A tryptophan sits on a helix in the middle of this binding site, with a second tryptophan, a leucine and a proline nearby and charged side chains around the edges. The target is a LysM domain-containing protein from unclassified Candidatus Omnitrophota, and the binder is a helical minibinder of 88 residues. All the structures and binding outcomes here come from computational prediction, and none has been measured.

The target sequence: MEQEESETEAAAGGAAPTHYDTYMVQKGESLWSIAAKPEIYGKATRWRRIFDANRDLLKSPDRLKAGMKLKIPREAAGDEEPEDDEGTFKK

The starting binder: SDLEEFFEGLAEAENKAELRLVLTGLFGNADAAREFVSGFSDEDAREFVRELQNDEGYREFFKSRKFSRREFTRFIRRLIREFLRRNR

Computed backbone of the complex, before any changes:
């Protein structure tokens, strides 16, 4: 029985993010468009991760305003394309 | 493709806020998406998604995968307007 990992305060049932980047919302942007950006997730349907990380600012996923500073969860294992691990995804 | 993400997002939308968000992505303009679904209740959003999934034109877009984002966007906007007219 090891105690070293019980101190991890994972709030979600999945892998907890290791880092948060900060992203400032620009005029006309939405969680959908931000999640779609290659430098963010490259997949718009992952907008839910941003929403869940920013519930203190966002009551609804469609209420994004320019100038908001969003936390962008990083290192969500299994949710990104691991470009470094050359599996069968690359053809 | 990015269009498959729109298919997934539309199919998963369970209320007007989620539908509006997906449409914001599709239209590229949050104000336009907000106006198109401003009259939707959450039930309207679910019903629209259900009707969309059964629409032959929508299924053709999904199956063919030979369409532009602009074509798909125009199609969705038309269906929303028709839905709004029936429910207003």
């Amino acid at each position: 029985m090891e105690q070293e990992e019980s101190e991890t305060e994972a709030a979600a049932g999945g892998a907890a993010p290791t880092h948060y980047d900060t992203y400032m919302v620009q005029k006309g942007e939405s969680l959908w468009s931000i999640a779609a950006k290659p430098e963010i997730y490259g997949k718009a349907t992952r907008w839910r991760r941003i929403f869940d990380a920013n519930r203190d600012l966002l009551k609804s996923p469609d209420r994004l305003k320019a100038g908001m500073k969003l936390k962008i969860p990083r290192e969500a294992a299994g949710d990104e394309e691991p470009e470094d691990d050359e599996g069968t995804f690359k053809k | 493709s990015d269009l498959e993400e729109f298919f997934e997002g539309l199919a998963e939308a369970e209320n007007k806020a989620e539908l509006r968000l997906v449409l914001t992505g599709l239209f590229g303009n949050a104000d336009a998406a907000r106006e198109f679904v401003s009259g939707f209740s959450d039930e309207d959003a679910r019903e629209f998604v259900r009707e969309l999934q059964n629409d032959e034109g929508y299924r053709e877009f999904f199956k063919s995968r030979k369409f532009s984002r602009r074509e798909f966007t125009r199609f969705i906007r038309r269906l929303i307007r028709e839905f709004l007219r029936r429910n207003r």

At the outset, the binder's E5 and F6 on helix 1 and L21 and V22 on helix 2 surround that central tryptophan, the target's W32. Binder E18 and R20 form salt bridges with target R48 and D62, respectively. Each design is built on the best one so far, called the reference, and compared with it. The starting binder is the first reference.

Suppose only designs that improve binding are worth keeping: does E5L+E12W qualify? It doesn't; predicted binding falls sharply. In the reference, binder E5 lies against target W32, K43 and A44 and hydrogen-bonds to the A44 backbone, while binder E12 only grazes target R48. Leucine cannot make that side-chain bond, and tryptophan adds considerable bulk. Either could hurt, but the design has no reliable bound structure to show which.

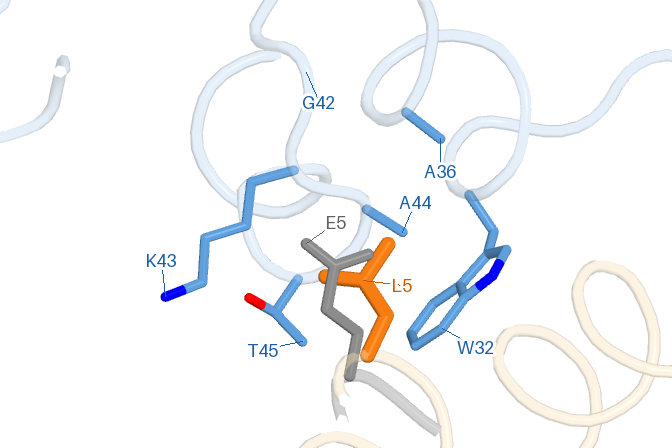
E5L is overlaid on the reference pose near target W32, K43, A44 and T45, with the old side chain gray, the new one orange and target residues blue. These views use one predicted model apiece and draw its polar contacts as dashes; the text goes by what most predictions agree on, which may be fewer bonds.

How does L21W change affinity for the target? It is predicted to lower it greatly. Binder L21 nestles among target L31, W32 and W47, and with tryptophan there the binder no longer docks convincingly. Both side chains are hydrophobic, so the likely problem is fitting a broad, rigid ring into a space that suits leucine.

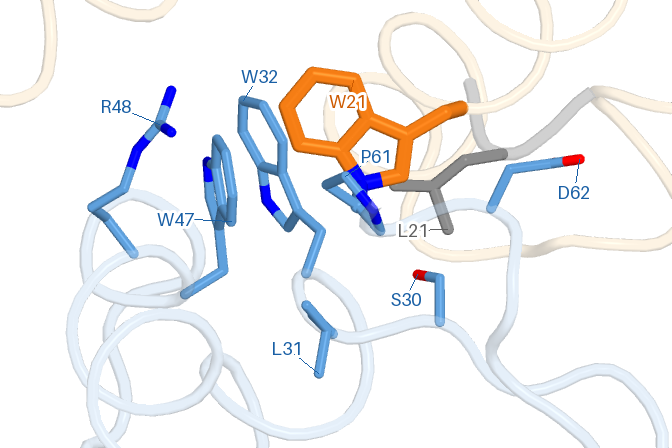
L21W is shown with target L31, W32, W47 and P61.

What is the impact of A17K on binding strength? Modelled binding weakens severely. The methyl group of binder A17 rests on target P61, whereas the lysine version has no dependable placement. A long, charged side chain is plausibly hard to accommodate so close to the proline ring.

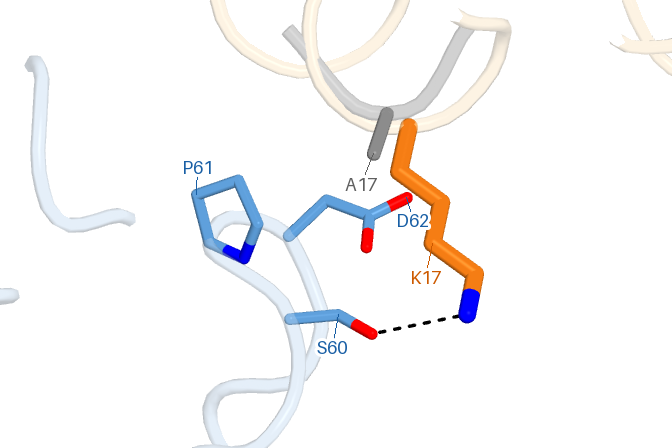
A17K is shown beside target S60, P61 and D62.

Which direction does affinity move with E5D+E18D+L21K+V22I? Steeply downward, in the prediction, with no clear binding arrangement left. Lysine brings a charge to binder L21's hydrophobic contacts, and the shorter aspartate may not reach target R48 as binder E18 does. Binder E5 and V22 both touch target W32 in the reference, so all four substitutions are suspects.

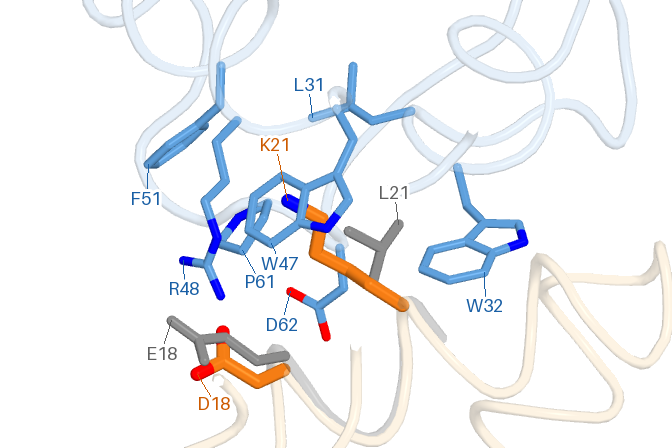
L21K and E18D are overlaid on the reference pose among target L31, W32, W47 and R48.

Does T24R+F62Q make the cut? It does; predicted binding goes up. Binder T24 sits against target S30, and the longer arginine instead donates a hydrogen bond to the backbone of target E29. Binder position 62, on helix 5, has no lasting target contact before or after. The new bond is a tempting explanation, though the substitutions are not tested separately. Both carry forward into the new reference.

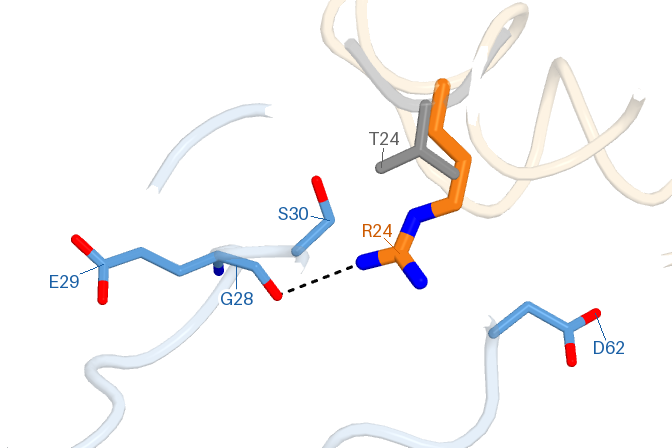
T24R is shown with target G28, E29, S30 and D62.

What does E5Q+V22A do to affinity? It is expected to lower it substantially, and the complex becomes too uncertain to read. Glutamine keeps the length of binder E5 but removes its negative charge near target K43. Alanine trims the side chain that binder V22 presses against target W32. Weaker attraction, looser packing or both may be responsible.

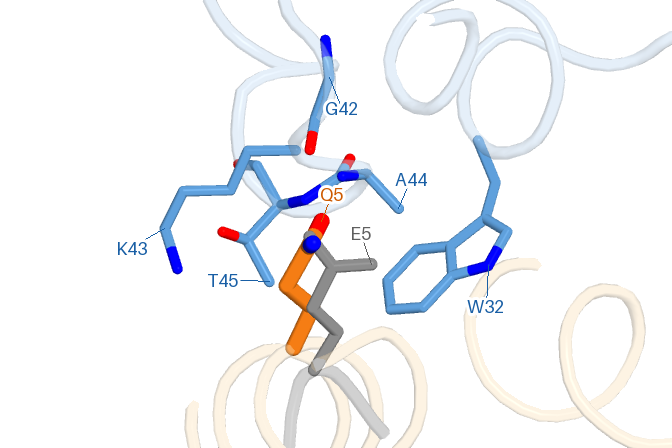
E5Q is overlaid on the reference pose near target W32, K43, A44 and T45.

How does binding strength respond to E5D+E12A+E18Q+L21H? Computed binding drops a long way, leaving no trustworthy pose. In the reference, binder E12 has a backbone hydrogen bond with target R48, while binder E18 pairs with that arginine and leans on target W47. Glutamine cannot keep the salt bridge, and histidine is a polar replacement for binder L21. These are reasonable causes, but four simultaneous changes cannot be untangled.

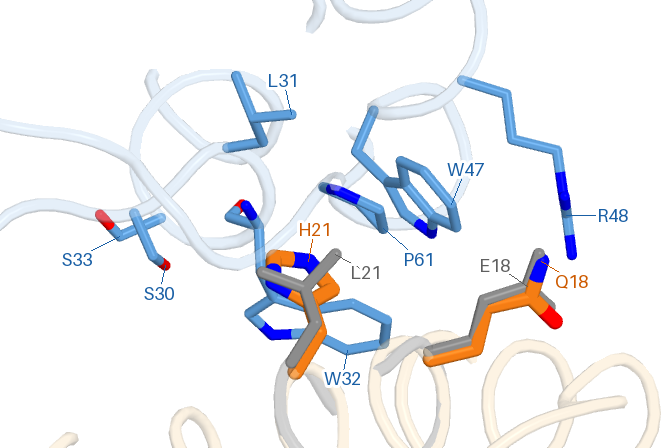
L21H and E18Q are overlaid on the reference pose with target L31, W32, W47 and R48.

Which way does A17Q+R20K+L21F+G25V push affinity? Far downward, by prediction, and the binder finds no settled position. Three of the substitutions enlarge binder residues facing the target: A17 at target P61, L21 at the hydrophobic patch, and G25 at the edge of target W32. Helix 2 may simply become too crowded, and R20K could also alter the salt bridge to target D62.

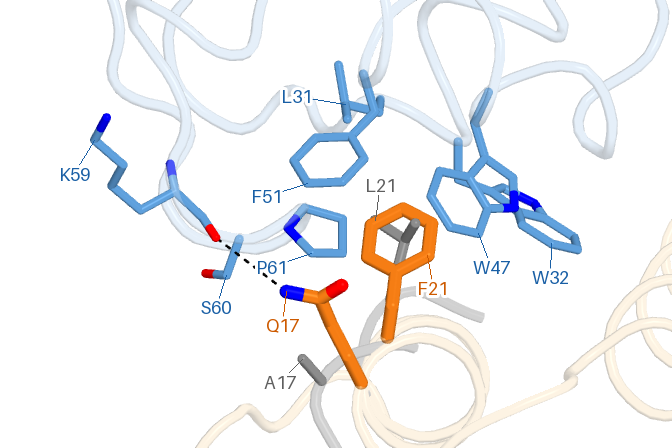
L21F and A17Q are shown with target L31, W32, W47 and P61.

Is E5M+L21M worth keeping? No; predicted binding is much weaker, with no credible docked structure. Methionine preserves the hydrophobic character of binder L21 but not its branched shape. In place of binder E5, it gives up both the charge and the group that hydrogen-bonds to target A44. Which change costs more is unresolved.

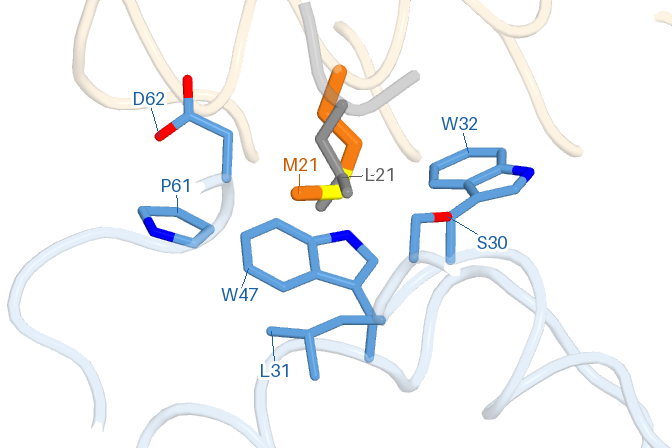
L21M is shown among target L31, W32, W47 and P61.

How does G25N change affinity? It probably raises it, according to the prediction. Binder G25 hardly reaches target W32, but asparagine lies against the ring and hydrogen-bonds to target S30. A compact, neutral amide seems well matched to this spot, where a hydroxyl adjoins an aromatic surface. Binder L21 loses its contact with target L31, yet the design comes out ahead and becomes the reference.

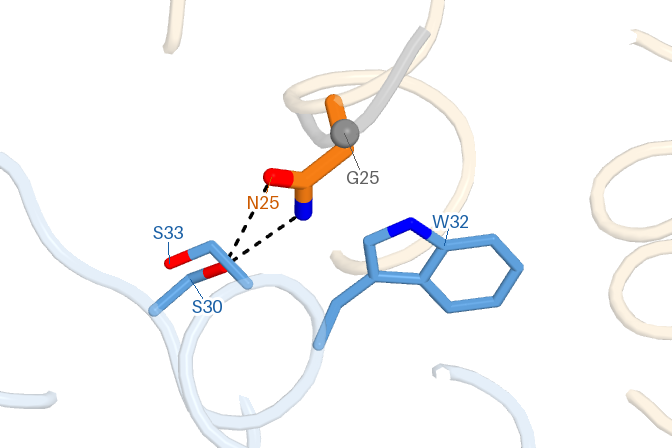
G25N is shown beside target S30, W32 and S33.

What effect does E5D+A17G have on binding strength? Modelled binding decreases. In the current reference, binder E5 touches target A44 and bonds to its backbone. Aspartate keeps both interactions and adds contact with target W32 and a salt bridge to target K43. Meanwhile, binder G17 only skims target S60, P61 and D62, where alanine rested on the proline. That loss may outweigh the new contacts.

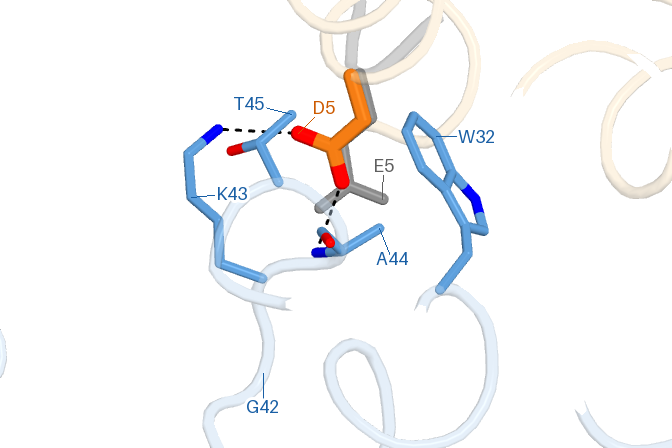
E5D is shown with target W32, K43, A44 and T45.

Where does affinity go with F6A+R20K+L21V+N25M? Predicted affinity plunges, and the bound arrangement is no longer well defined. Binder F6, L21 and N25 all touch target W32 in the reference. Shrinking the first two probably uncovers part of the ring, while methionine lacks the amide that bonds to target S30. The binder's salt-bridge partner for target D62 changes too, so no single cause stands out.

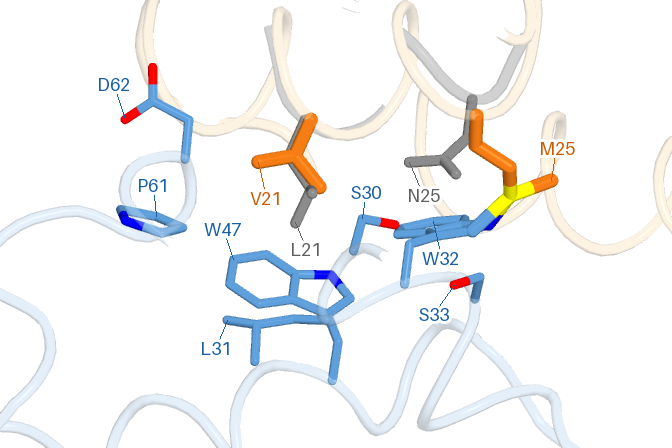
L21V and N25M are shown with target S30, L31, W32 and W47.

Does A17G alone qualify as an improvement? It doesn't; computed binding goes down. Binder position 17 again trades its packing on target P61 for a faint brush with that loop. Glycine also tends to destabilize helices, which may add to the cost. This substitution could therefore account for the decline seen with E5D+A17G.

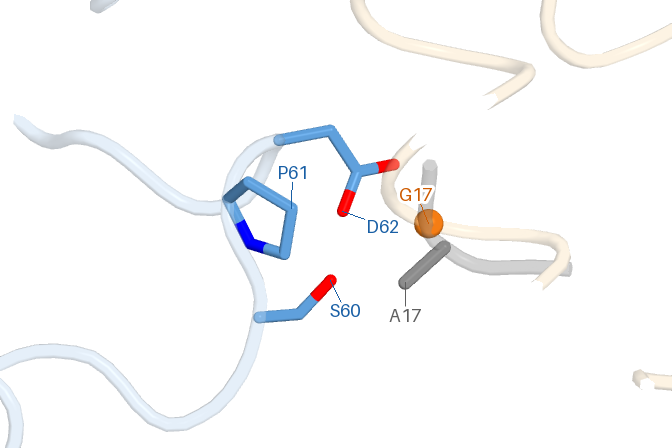
A17G is shown beside target S60, P61 and D62.

How does A17L+E18D+L21A+R24Q affect affinity? It is predicted to reduce it heavily, and no convincing complex forms. The design adds bulk opposite target P61, shortens the acid that pairs with target R48, and removes most of the leucine touching target W32 and W47. It also replaces binder R24, which in this reference lies against target S30. Lost hydrophobic packing is a likely contributor, though it is not isolated.

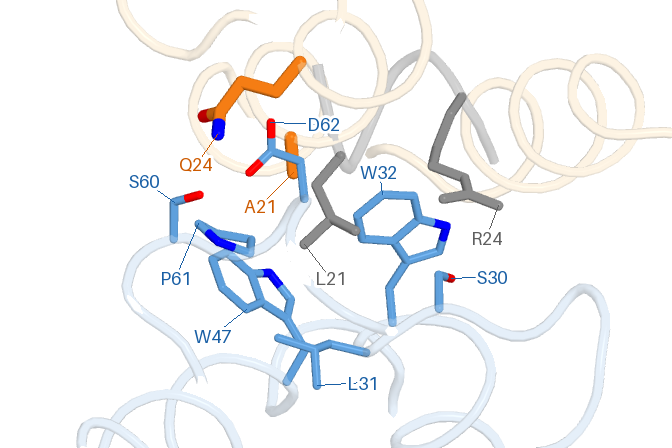
L21A and R24Q are shown with target S30, W32, W47 and D62.

What happens to binding strength with E8D+E12K+E18D+N25D? It decreases drastically in the prediction, leaving the binder's placement uncertain. Binder E8 normally forms a salt bridge with target K43 and a hydrogen bond with target T45, and binder E18 reaches target W47 and R48. Aspartates may fall short of these partners. E12K also puts a positive charge near target R48, and N25D puts a negative one against target W32, either of which could be unfavorable.

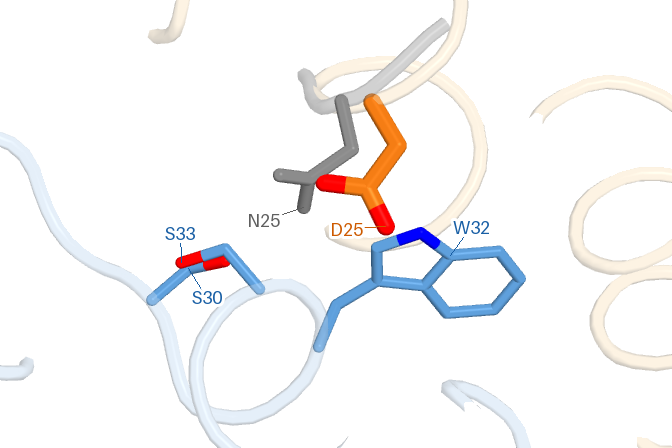
N25D is overlaid on the reference pose beside target S30, W32 and S33.

Which direction does affinity take with E5D+A17G+R24G+V37T? Upward, as computed, and all four substitutions enter the reference. Binder D5 gives up the hydrogen bond to the target's A44 backbone, but it fits against target W32, A44 and T45 and forms a salt bridge with target K43. Binder G17 has only glancing contacts, and neither G24 nor T37 holds on to the target.

Other residues change partners as well. Binder L21 regains target L31, and binder R34 on helix 3 takes over from R20 in the salt bridge to target D62, also bonding to its backbone. Since E5D+A17G does worse on the same reference, adding R24G+V37T makes the difference. Perhaps removing the arginine at binder position 24 lets R34 approach, but a role for V37T cannot be excluded.

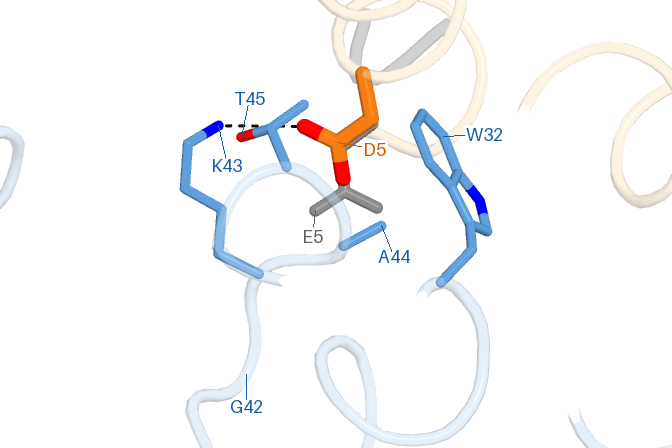
E5D is shown among target W32, G42, K43, A44 and T45.

Does F40L earn a place? It doesn't; predicted binding declines. Binder position 40 lies in a loop and makes no sustained target contact with either side chain. Even so, binder L21 loses target L31, and binder R34 loses its bond to the backbone of target D62, while binder R20 recovers its salt bridge there. The phenylalanine may help position the binding helices from within the fold.

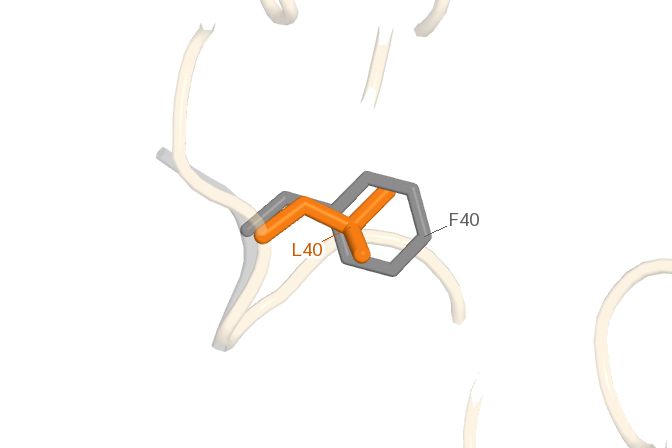
F40L is shown with no target residue close enough to be drawn.

How does E18L+L21I change affinity? It is expected to lower it markedly, with no reliable pose remaining. Leucine at binder position 18 cannot form the salt bridge with target R48. Isoleucine branches closer to the backbone than binder L21 and may fit less well among target L31, W32, W47 and P61. The result does not separate the charge effect from the shape effect.

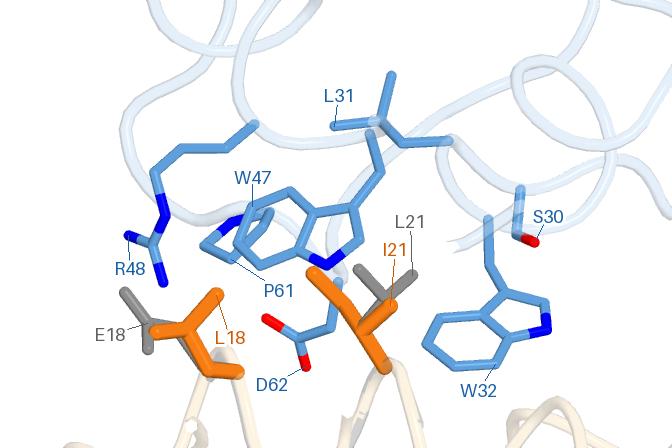
L21I and E18L are overlaid on the reference pose with target L31, W32, W47, R48 and P61.

The best design overall is the one produced by E5D+A17G+R24G+V37T. Relative to the start it carries E5D+A17G+T24G+G25N+V37T+F62Q, and it is predicted to bind far better, with a confidently modelled interface.

Its sequence: SDLEDFFEGLAEAENKGELRLVLGNLFGNADAAREFTSGFSDEDAREFVRELQNDEGYREFQKSRKFSRREFTRFIRRLIREFLRRNR

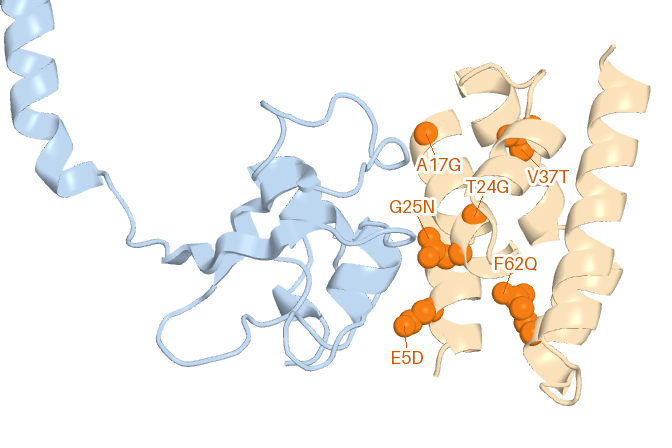
The whole final complex is shown with the target pale blue, the binder pale orange and the side chains that differ from the start as orange spheres.

For this target, the predictions favor a closely fitted hydrophobic center. Binder F6 and V22 cover target W32, and binder L21 lies among target L31, W32, W47 and P61. Every design that replaces that leucine fares far worse, although only tryptophan is tested alone. Next to this center, asparagine at binder position 25 is the one substitution that helps by itself, touching target W32 while bonding to target S30.

Around the edge, the predictions favor complementary charges: an acid at binder position 5 and glutamate at 8 for target K43 and T45, glutamate at binder 18 for target R48, and an arginine for target D62, supplied in the best design by binder R34. Binder position 17 is best kept small. Alanine beats both lysine and glycine in direct comparisons, even though the best design carries glycine.

The changes to avoid, on this evidence, are bulk opposite target P61, large rings or charges in place of the central leucine, and shortening or neutralizing binder E18, though the case against several of them rests on combined substitutions. The predictions also favor keeping binder F40, which appears to support the interface without being part of it.